The target is a glycosyltransferase family 2 protein from Staphylococcus simulans.

Target sequence: MLTVFTPTFNRAHTLGRVYESLRKQSNYNFEWVIVDDGSTDETELLVNQFEEDLFTIRYFKIKNSGKHVATNVGIKAARGDLFTCLDSDDWFYPDAVDYFLNFFESNVDVECLITLDTFEDGTIVGEKLPDIHTVNWVDLRYIYKVRGDKCYVFRLSTIRNMTFPQYGTSKHMPPSY

Starting minibinder: SSKEEMKKLLIEFAKNNLGPSEEELEEFEKELEEIDLTEDELIQLMMAMVALAKGGKVPFPPPF

Predicted structure:
């Protein structure tokens, strides 16, 4: 199962498109975890209208604390074997979830898959993963220089214990297990 | 700022876990300042660096 994590803050005007892209998936073996970083627009009302007939939607509203804290919450809440971030203004091509699940099933030694945001036209993800190169430290520095959005898919076990530090004095929001 | 704190975390993590040369680390720091990655991109980069440090495979399709 894939956890699709969406951090959001005042994105009621784009979040519906994210939802529609998830309804159009060819594989529903995923959950949608939405972490609302303290929205004051119609985000919560919109999420309450989303149907959960195809996949589970889990909504968490927190005090505005930044995307790194929202990410900590999403990782903690995640129940999938895989974890990916889908931003509140982005979307998946219909075969994206199926592709990610099959890729990691066939490649048990992969901890993280990095793809370009070619999911918008679907021709690269749905048609080929011809030559996958193992990324080292040097290659990772190259990847973040490549223009275009990237999609990162992780085994949850790889990142499960990771916690971004919070800025401030709050100890009542500890990293949970 | 949140970005500046994230950049410091990335540089410290690379230094302690990825075995860069002093020159590679200085280049990394310069690249982070020049490329103006978003907070999301910095978070994703940090998670990818954690995966790389664990010795697992991190595949990427050829860009061209």
């Amino acid at each position: 199962m894939l956890t699709v994590f969406t951090p959001t803050f005042n994105r009621a005007h784009t979040l519906g498109r994210v939802y529609e892209s998830l309804r159009k998936q060819s594989n529903y073996n995923f959950e949608w975890v939405i972490v609302d970083d303290g929205s004051t627009d119609e985000t919560e009302l919109l999420v309450n209208q989303f149907e959960e007939d195809l996949f589970t939607i889990r909504y968490f509203k927190i005090k505005n604390s930044g995307k790194h804290v929202a990410t900590n919450v999403g990782i903690k809440a995640a129940r999938g074997d895989l974890f990916t971030c889908l931003d509140s203004d982005d979307w998946f091509y219909p075969d994206a979830v199926d592709y990610f699940l099959n890729f990691f099933e066939s490649n048990v030694d992969v901890e993280c898959l990095i793809t370009l945001d070619t999911f918008e036209d679907g021709t690269i993800v749905g048609e080929k993963l011809p030559d996958i190169h193992t990324v080292n430290w040097v290659d990772l520095r190259y990847i973040y220089k490549v223009r275009g959005d990237k999609c990162y898919v992780f085994r949850l076990s790889t990142i499960r214990n990771m916690t971004f530090p919070q800025y401030g004095t709050s100890k009542h929001m500890p990293p949970s297990y | 700022s949140s970005k500046e704190e994230m950049k410091k975390l990335l540089i410290e993590f690379a230094k302690n876990n990825l075995g860069p040369s002093e020159e590679e680390l200085e280049e990394f720091e310069k690249e982070l300042e020049e490329i103006d990655l978003t907070e999301d991109e910095l978070i994703q980069l940090m998670m990818a660096m954690v995966a790389l440090a664990k010795g697992g495979k991190v595949p990427f399709p050829p860009p061209f």

All structures and binding outcomes here are predictions from modeled complexes, not measurements.

The first mutant changed the binder's Glu31 to Leu, Ile35 to Glu and Phe60 to Tyr. On the target, Glu31 had formed salt bridges with Arg141 and Lys145, Ile35 had touched Tyr144 and Lys145, and Phe60 had lain against Ile114, Leu116 and Ile143. With these in place, the target was predicted to be engaged as well as by the starting design, which remained the parent. Leu31 traded the salt bridges for contact with Arg141, Tyr142 and Tyr144, Glu35 kept Tyr144, and Tyr60 reached Val135 and Asp139 but lost a backbone bond to His133. Gains and losses may have canceled.

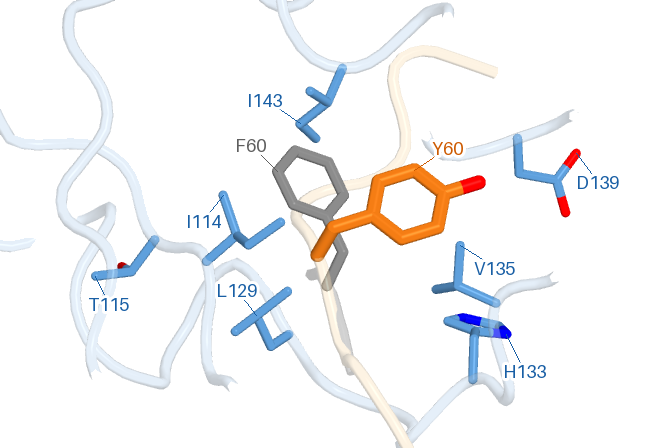
Phe60 to Tyr near target Ile114, Val135, Asp139 and Ile143, with the old side chain gray, the new one orange and target residues blue. The close-ups each come from a single predicted structure, whose polar contacts are dashed; only those that persist from model to model count as bonds in the text.

Next came binder Ala51 to Gln and Pro62 to Arg. Ala51 had grazed the target's Glu111, Cys112 and Thr158, while Pro62 had rested on Asp131 and His133. Binding was expected to decrease, and the parent stayed. The mutant could not be placed reliably on the target, so no contacts explain the result, though either long side chain might have lacked room.

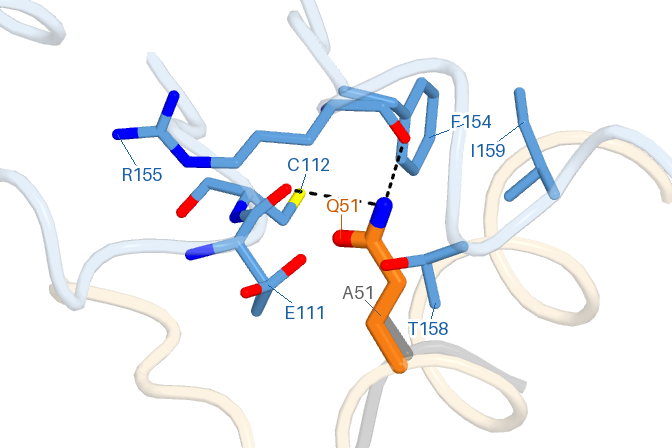
Ala51 to Gln near target Glu111, Cys112, Phe154 and Thr158.

Asp40 to Ser altered a residue in the binder's third helix that had paired with the target's Lys67 but also sat near Asp87. This was a predicted affinity-enhancing change and became the parent. Ser40 hydrogen-bonded to Lys67. Removing the repulsion between the aspartates was probably worth more than the salt bridge.

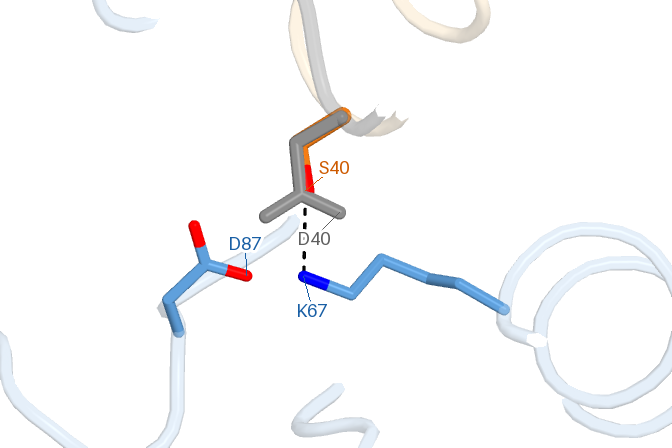
Asp40 to Ser beside target Lys67 and Asp87.

Ile43 to Tyr, one turn along that helix, replaced a side chain nestled against the target's Lys67, His68 and Phe164. It greatly impaired predicted binding and was dropped. Tyr43 reached Thr71, Ile75 and Met162 and hydrogen-bonded to Asn72, but the binder lost contacts elsewhere, with Tyr167, Phe83 and Leu113. The ring may have been too large to let the helix seat properly.

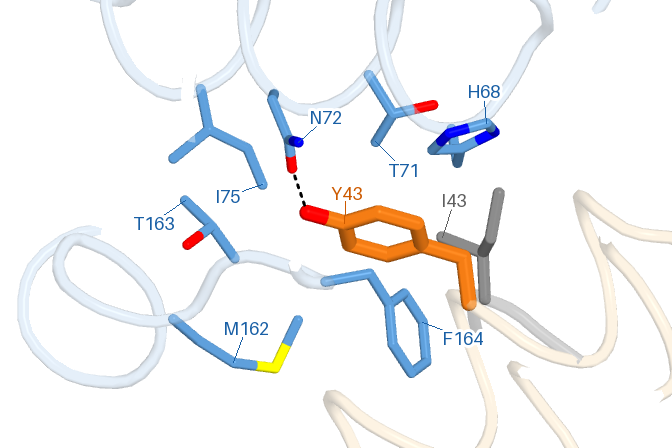
Ile43 to Tyr among target His68, Thr71, Asn72, Ile75 and Phe164.

The binder's Ser2 to Val was paired with Leu45 to Met. Ser2 had touched the target's Tyr167, and Leu45 had touched Leu140 and Tyr144. The pair was likely a wash and was not kept. Val2 added His68 while Met45 gave up Leu140, which looked like an even exchange.

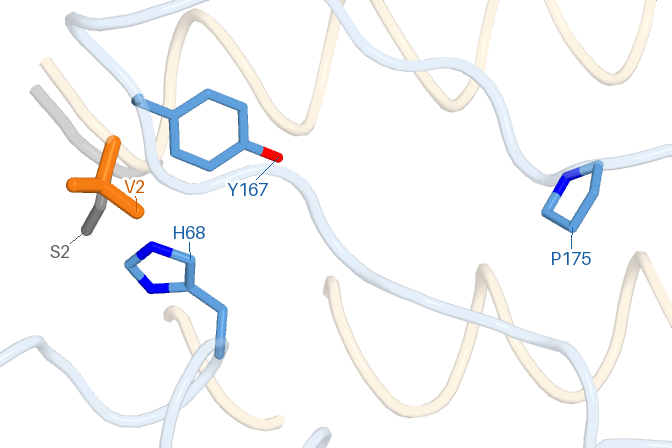
Ser2 to Val near target His68 and Tyr167.

In the binder's second helix, Glu24 to Pro came with Phe28 to Tyr. Glu24 had only brushed the target, whereas Phe28 had leaned on Trp137, Arg141 and Tyr144. This mutant was expected to grip more loosely than the parent and was set aside. Tyr28 kept the same partners, Pro24 had no lasting ones, and the third helix lost contacts with the target's Leu140. Proline may have distorted the second helix, or the added hydroxyl may have fitted poorly.

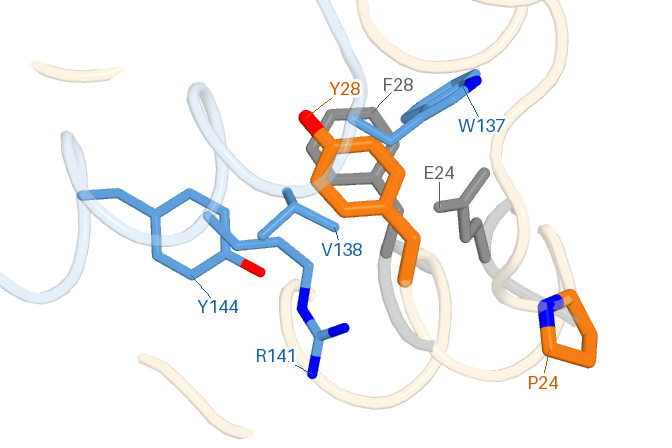
Phe28 to Tyr and Glu24 to Pro near target Trp137, Val138, Arg141 and Tyr144.

Another mutant combined binder Leu45 to Ile with Pro61 to Phe. Leu45 had contacted the target's Leu140 and Tyr144, and Pro61, in the binder's strand, only Pro130. The modeled target was engaged better than by the parent, so both were carried forward. Ile45 kept just Tyr144, while Phe61 spread over Phe103, Leu113, Pro130 and Ile132 and formed a backbone hydrogen bond with Ile114. Replacing proline frees a backbone NH for strand pairing, a plausible reason, although neither substitution was tested alone.

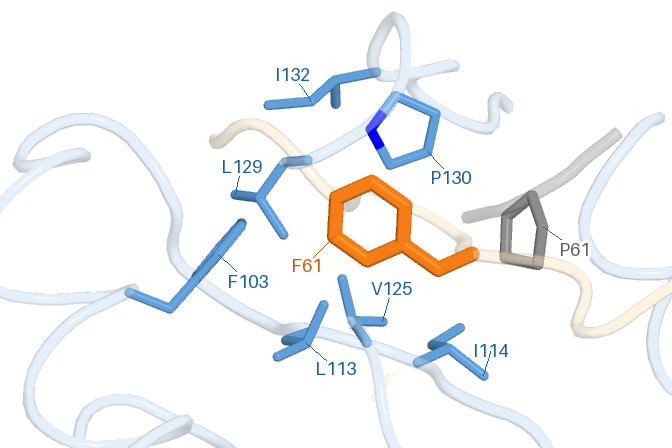
Pro61 to Phe among target Phe103, Leu113, Ile114, Pro130 and Ile132.

Pro59 to Leu changed a nearby binder residue that had sat against the target's Phe103, Val110 and Ile132, with a backbone bond to Ile114. Binding was expected to increase, and this became the parent. Leu59 kept those partners, reached Thr134 and added a backbone bond to Cys112. A free NH and a larger hydrophobic side chain probably both helped, despite a few neighboring contacts being lost.

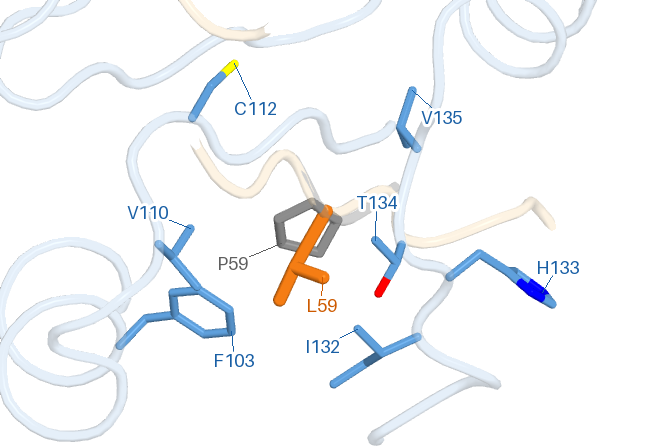
Pro59 to Leu among target Phe103, Val110, Cys112, Ile132 and Thr134.

The binder's Ile35 to Asn was then tried with Phe61 to Asn. Ile35 had touched the target's Tyr144, and Phe61 now lay against Tyr99, Pro130 and Ile132. The change was predicted to be affinity-neutral, leaving the parent in place. Asn35 still met Tyr144, and Asn61 touched Leu129 and Ile132 and kept the backbone bond to Ile114. That suggested the backbone mattered more than the ring at position 61.

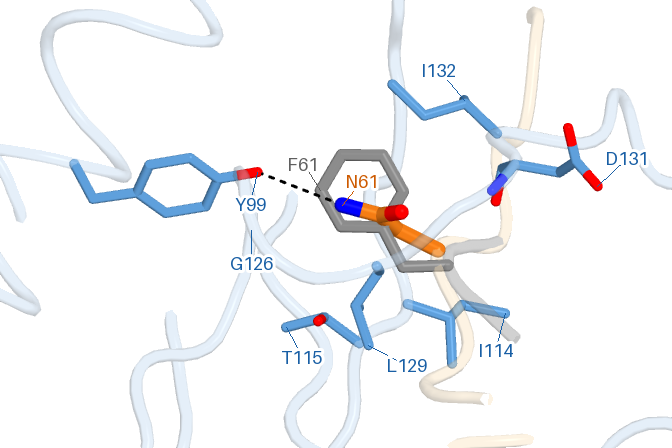
Phe61 to Asn near target Tyr99, Ile114, Leu129 and Ile132.

Phe61 to Asn appeared again, this time with binder Met6 to Leu and Gln44 to Asn. Met6 had touched the target's Phe164, Gln44 had touched Tyr152, and Phe61 was placed as before. Together they improved predicted binding, and all were kept. Leu6 and Asn44 retained their partners, Asn61 hydrogen-bonded to Tyr99, and the binder's Glu41 gained a hydrogen bond to Tyr152. The shorter Asn44 may have made room for Glu41, but the credit could not be assigned to one substitution.

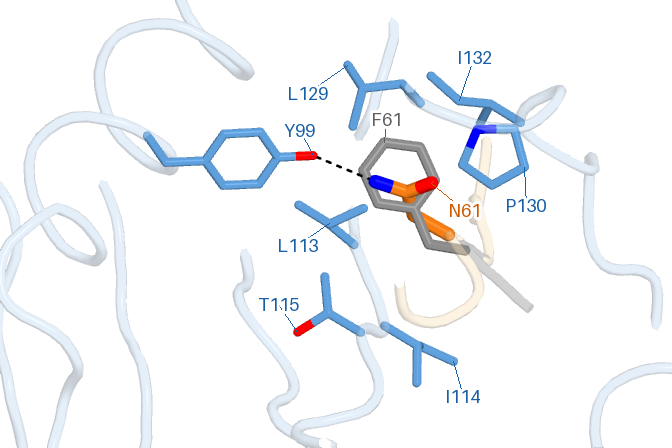
Phe61 to Asn near target Tyr99, Ile114, Pro130 and Ile132.

Binder Glu5 to Gln was combined with Ile35 to Asn. Glu5 had skimmed the target's Gly168, and Ile35 had rested on Tyr144. This was likely neither a gain nor a setback, and the parent stood. Gln5 and Asn35 only brushed His68 and Tyr144, respectively, so both positions seemed peripheral.

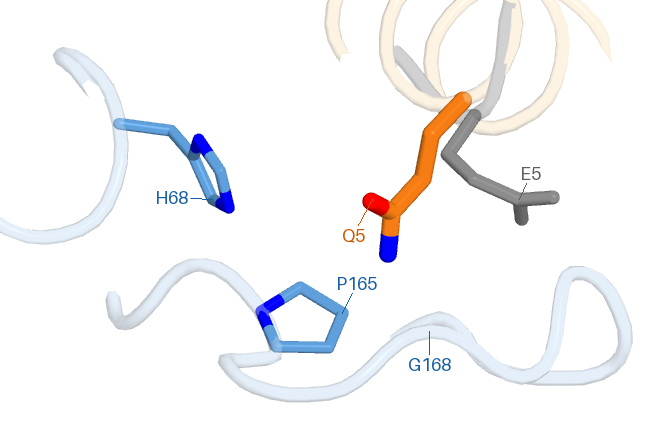
Glu5 to Gln near target His68, Pro165 and Gly168.

Ala48 to Phe enlarged a binder residue facing the target's Leu140 and Tyr152. The mutant was predicted to hold the target less tightly and was discarded. Phe48 additionally reached Ile114, Val135 and Ile143, so the contacts alone did not explain the loss. It may have crowded a patch already occupied by the binder's Val58 and Phe60.

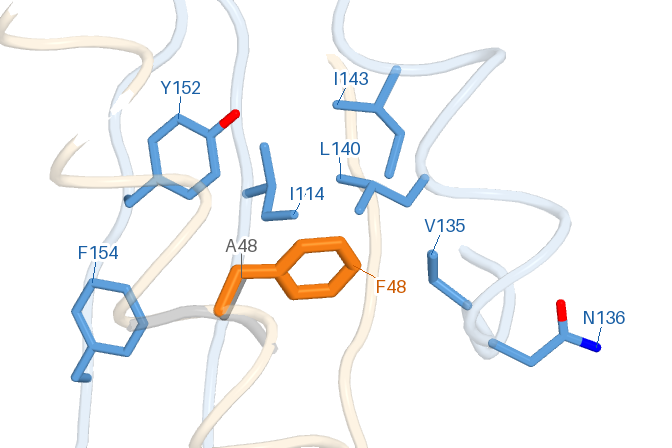
Ala48 to Phe among target Ile114, Val135, Leu140, Ile143 and Tyr152.

Leu9 to Val shortened a side chain in the binder's first helix that had touched the target's Pro165. The target was engaged about equally well in the model, and Leu9 stayed. Val9 still reached Pro165, so a smaller hydrophobic group apparently sufficed.

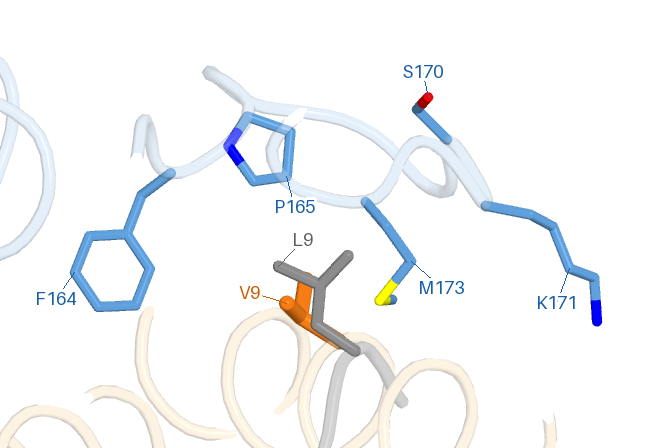
Leu9 to Val near target Phe164 and Pro165.

The binder's Asn17 to Trp came with Asn44 to Val. Asn17 had made no persistent target contact, while Asn44 had lain against Tyr152. Binding was expected to fall sharply, and the parent was retained. Trp17 found no stable partner either. Val44 touched the target's Cys85 and Tyr152, but the binder's Glu41 lost its hold on Tyr152, and Pro20 its contact with Trp137. Valine may have disrupted the polar arrangement around Tyr152, or tryptophan may have disturbed the binder's fold.

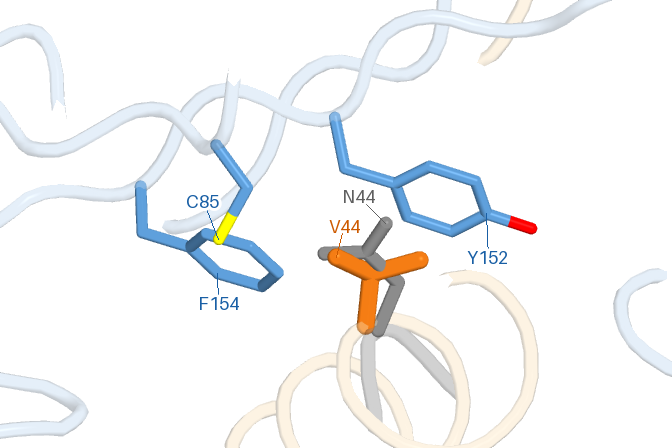
Asn44 to Val near target Cys85, Tyr152 and Phe154.

Binder Glu31 to Asp, Ala51 to Val and Pro62 to Gly were made together. Glu31 had bonded to the target's Arg141, Tyr144 and Lys145, Ala51 had grazed Glu111, Cys112 and Thr158, and Pro62 was by now only loosely near Asp131 and His133. The set was predicted to enhance affinity and was adopted. Asp31 kept Tyr144 and Lys145 but lost Arg141. Val51 settled against Glu111, Cys112, Phe154 and Thr158, and the Gly62 backbone hydrogen-bonded to Asp131 and His133. A better-filled pocket and longer strand pairing were plausible contributors, though neither was isolated.

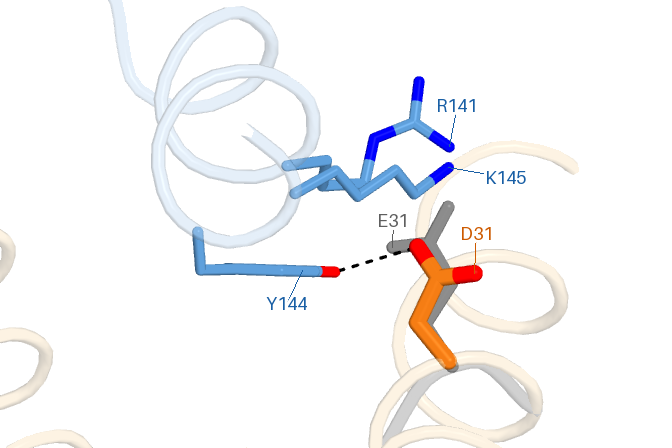
Glu31 to Asp beside target Arg141, Tyr144 and Lys145.

That mutant was the best overall, with a confidently modeled interface and far better predicted binding than the starting design.

Final sequence: SSKEELKKLLIEFAKNNLGPSEEELEEFEKDLEEIDLTESELINIMMAMVVLAKGGKVLFNGPF

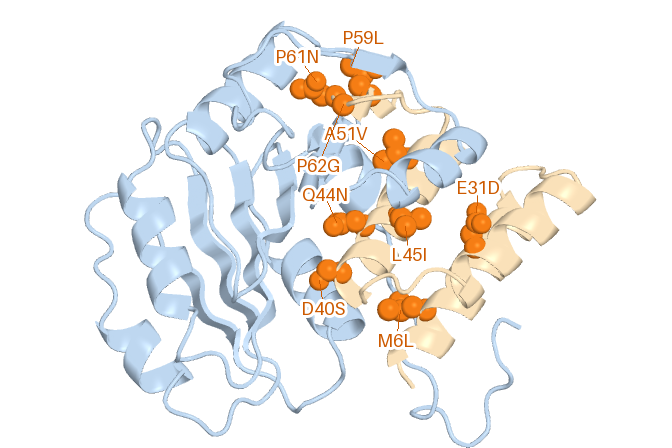
The final complex, with the target pale blue, the binder pale orange and side chains that differ from the start as orange spheres.

Overall, the predictions favored a binder whose residues 57 to 62 paired through their backbone with the target's Glu111 to Ile114 and Asp131 to Val135. They favored replacing the prolines there, with Leu at 59, Phe or Asn at 61 and Gly at 62, while Val58 and Phe60 covered the target's Ile114.

In the binder's third helix, they favored modest side chains: neutral Ser40 by the target's Lys67 and Asp87, Ile43 against His68 and Phe164, Asn44 and Ala48 at Tyr152, and Val51 by Phe154. Binder Phe28 and an acidic residue at 31 covered the target's Trp137 to Lys145 stretch, while positions 2, 5, 9 and 35 tolerated the substitutions tried.

The things to avoid, by these predictions, were a negative charge at binder position 40 and aromatic rings at 43 or 48, however many contacts they added. Gln51 with Arg62, Pro24 with Tyr28, and Trp17 with Val44 were also disfavored, but only as pairs.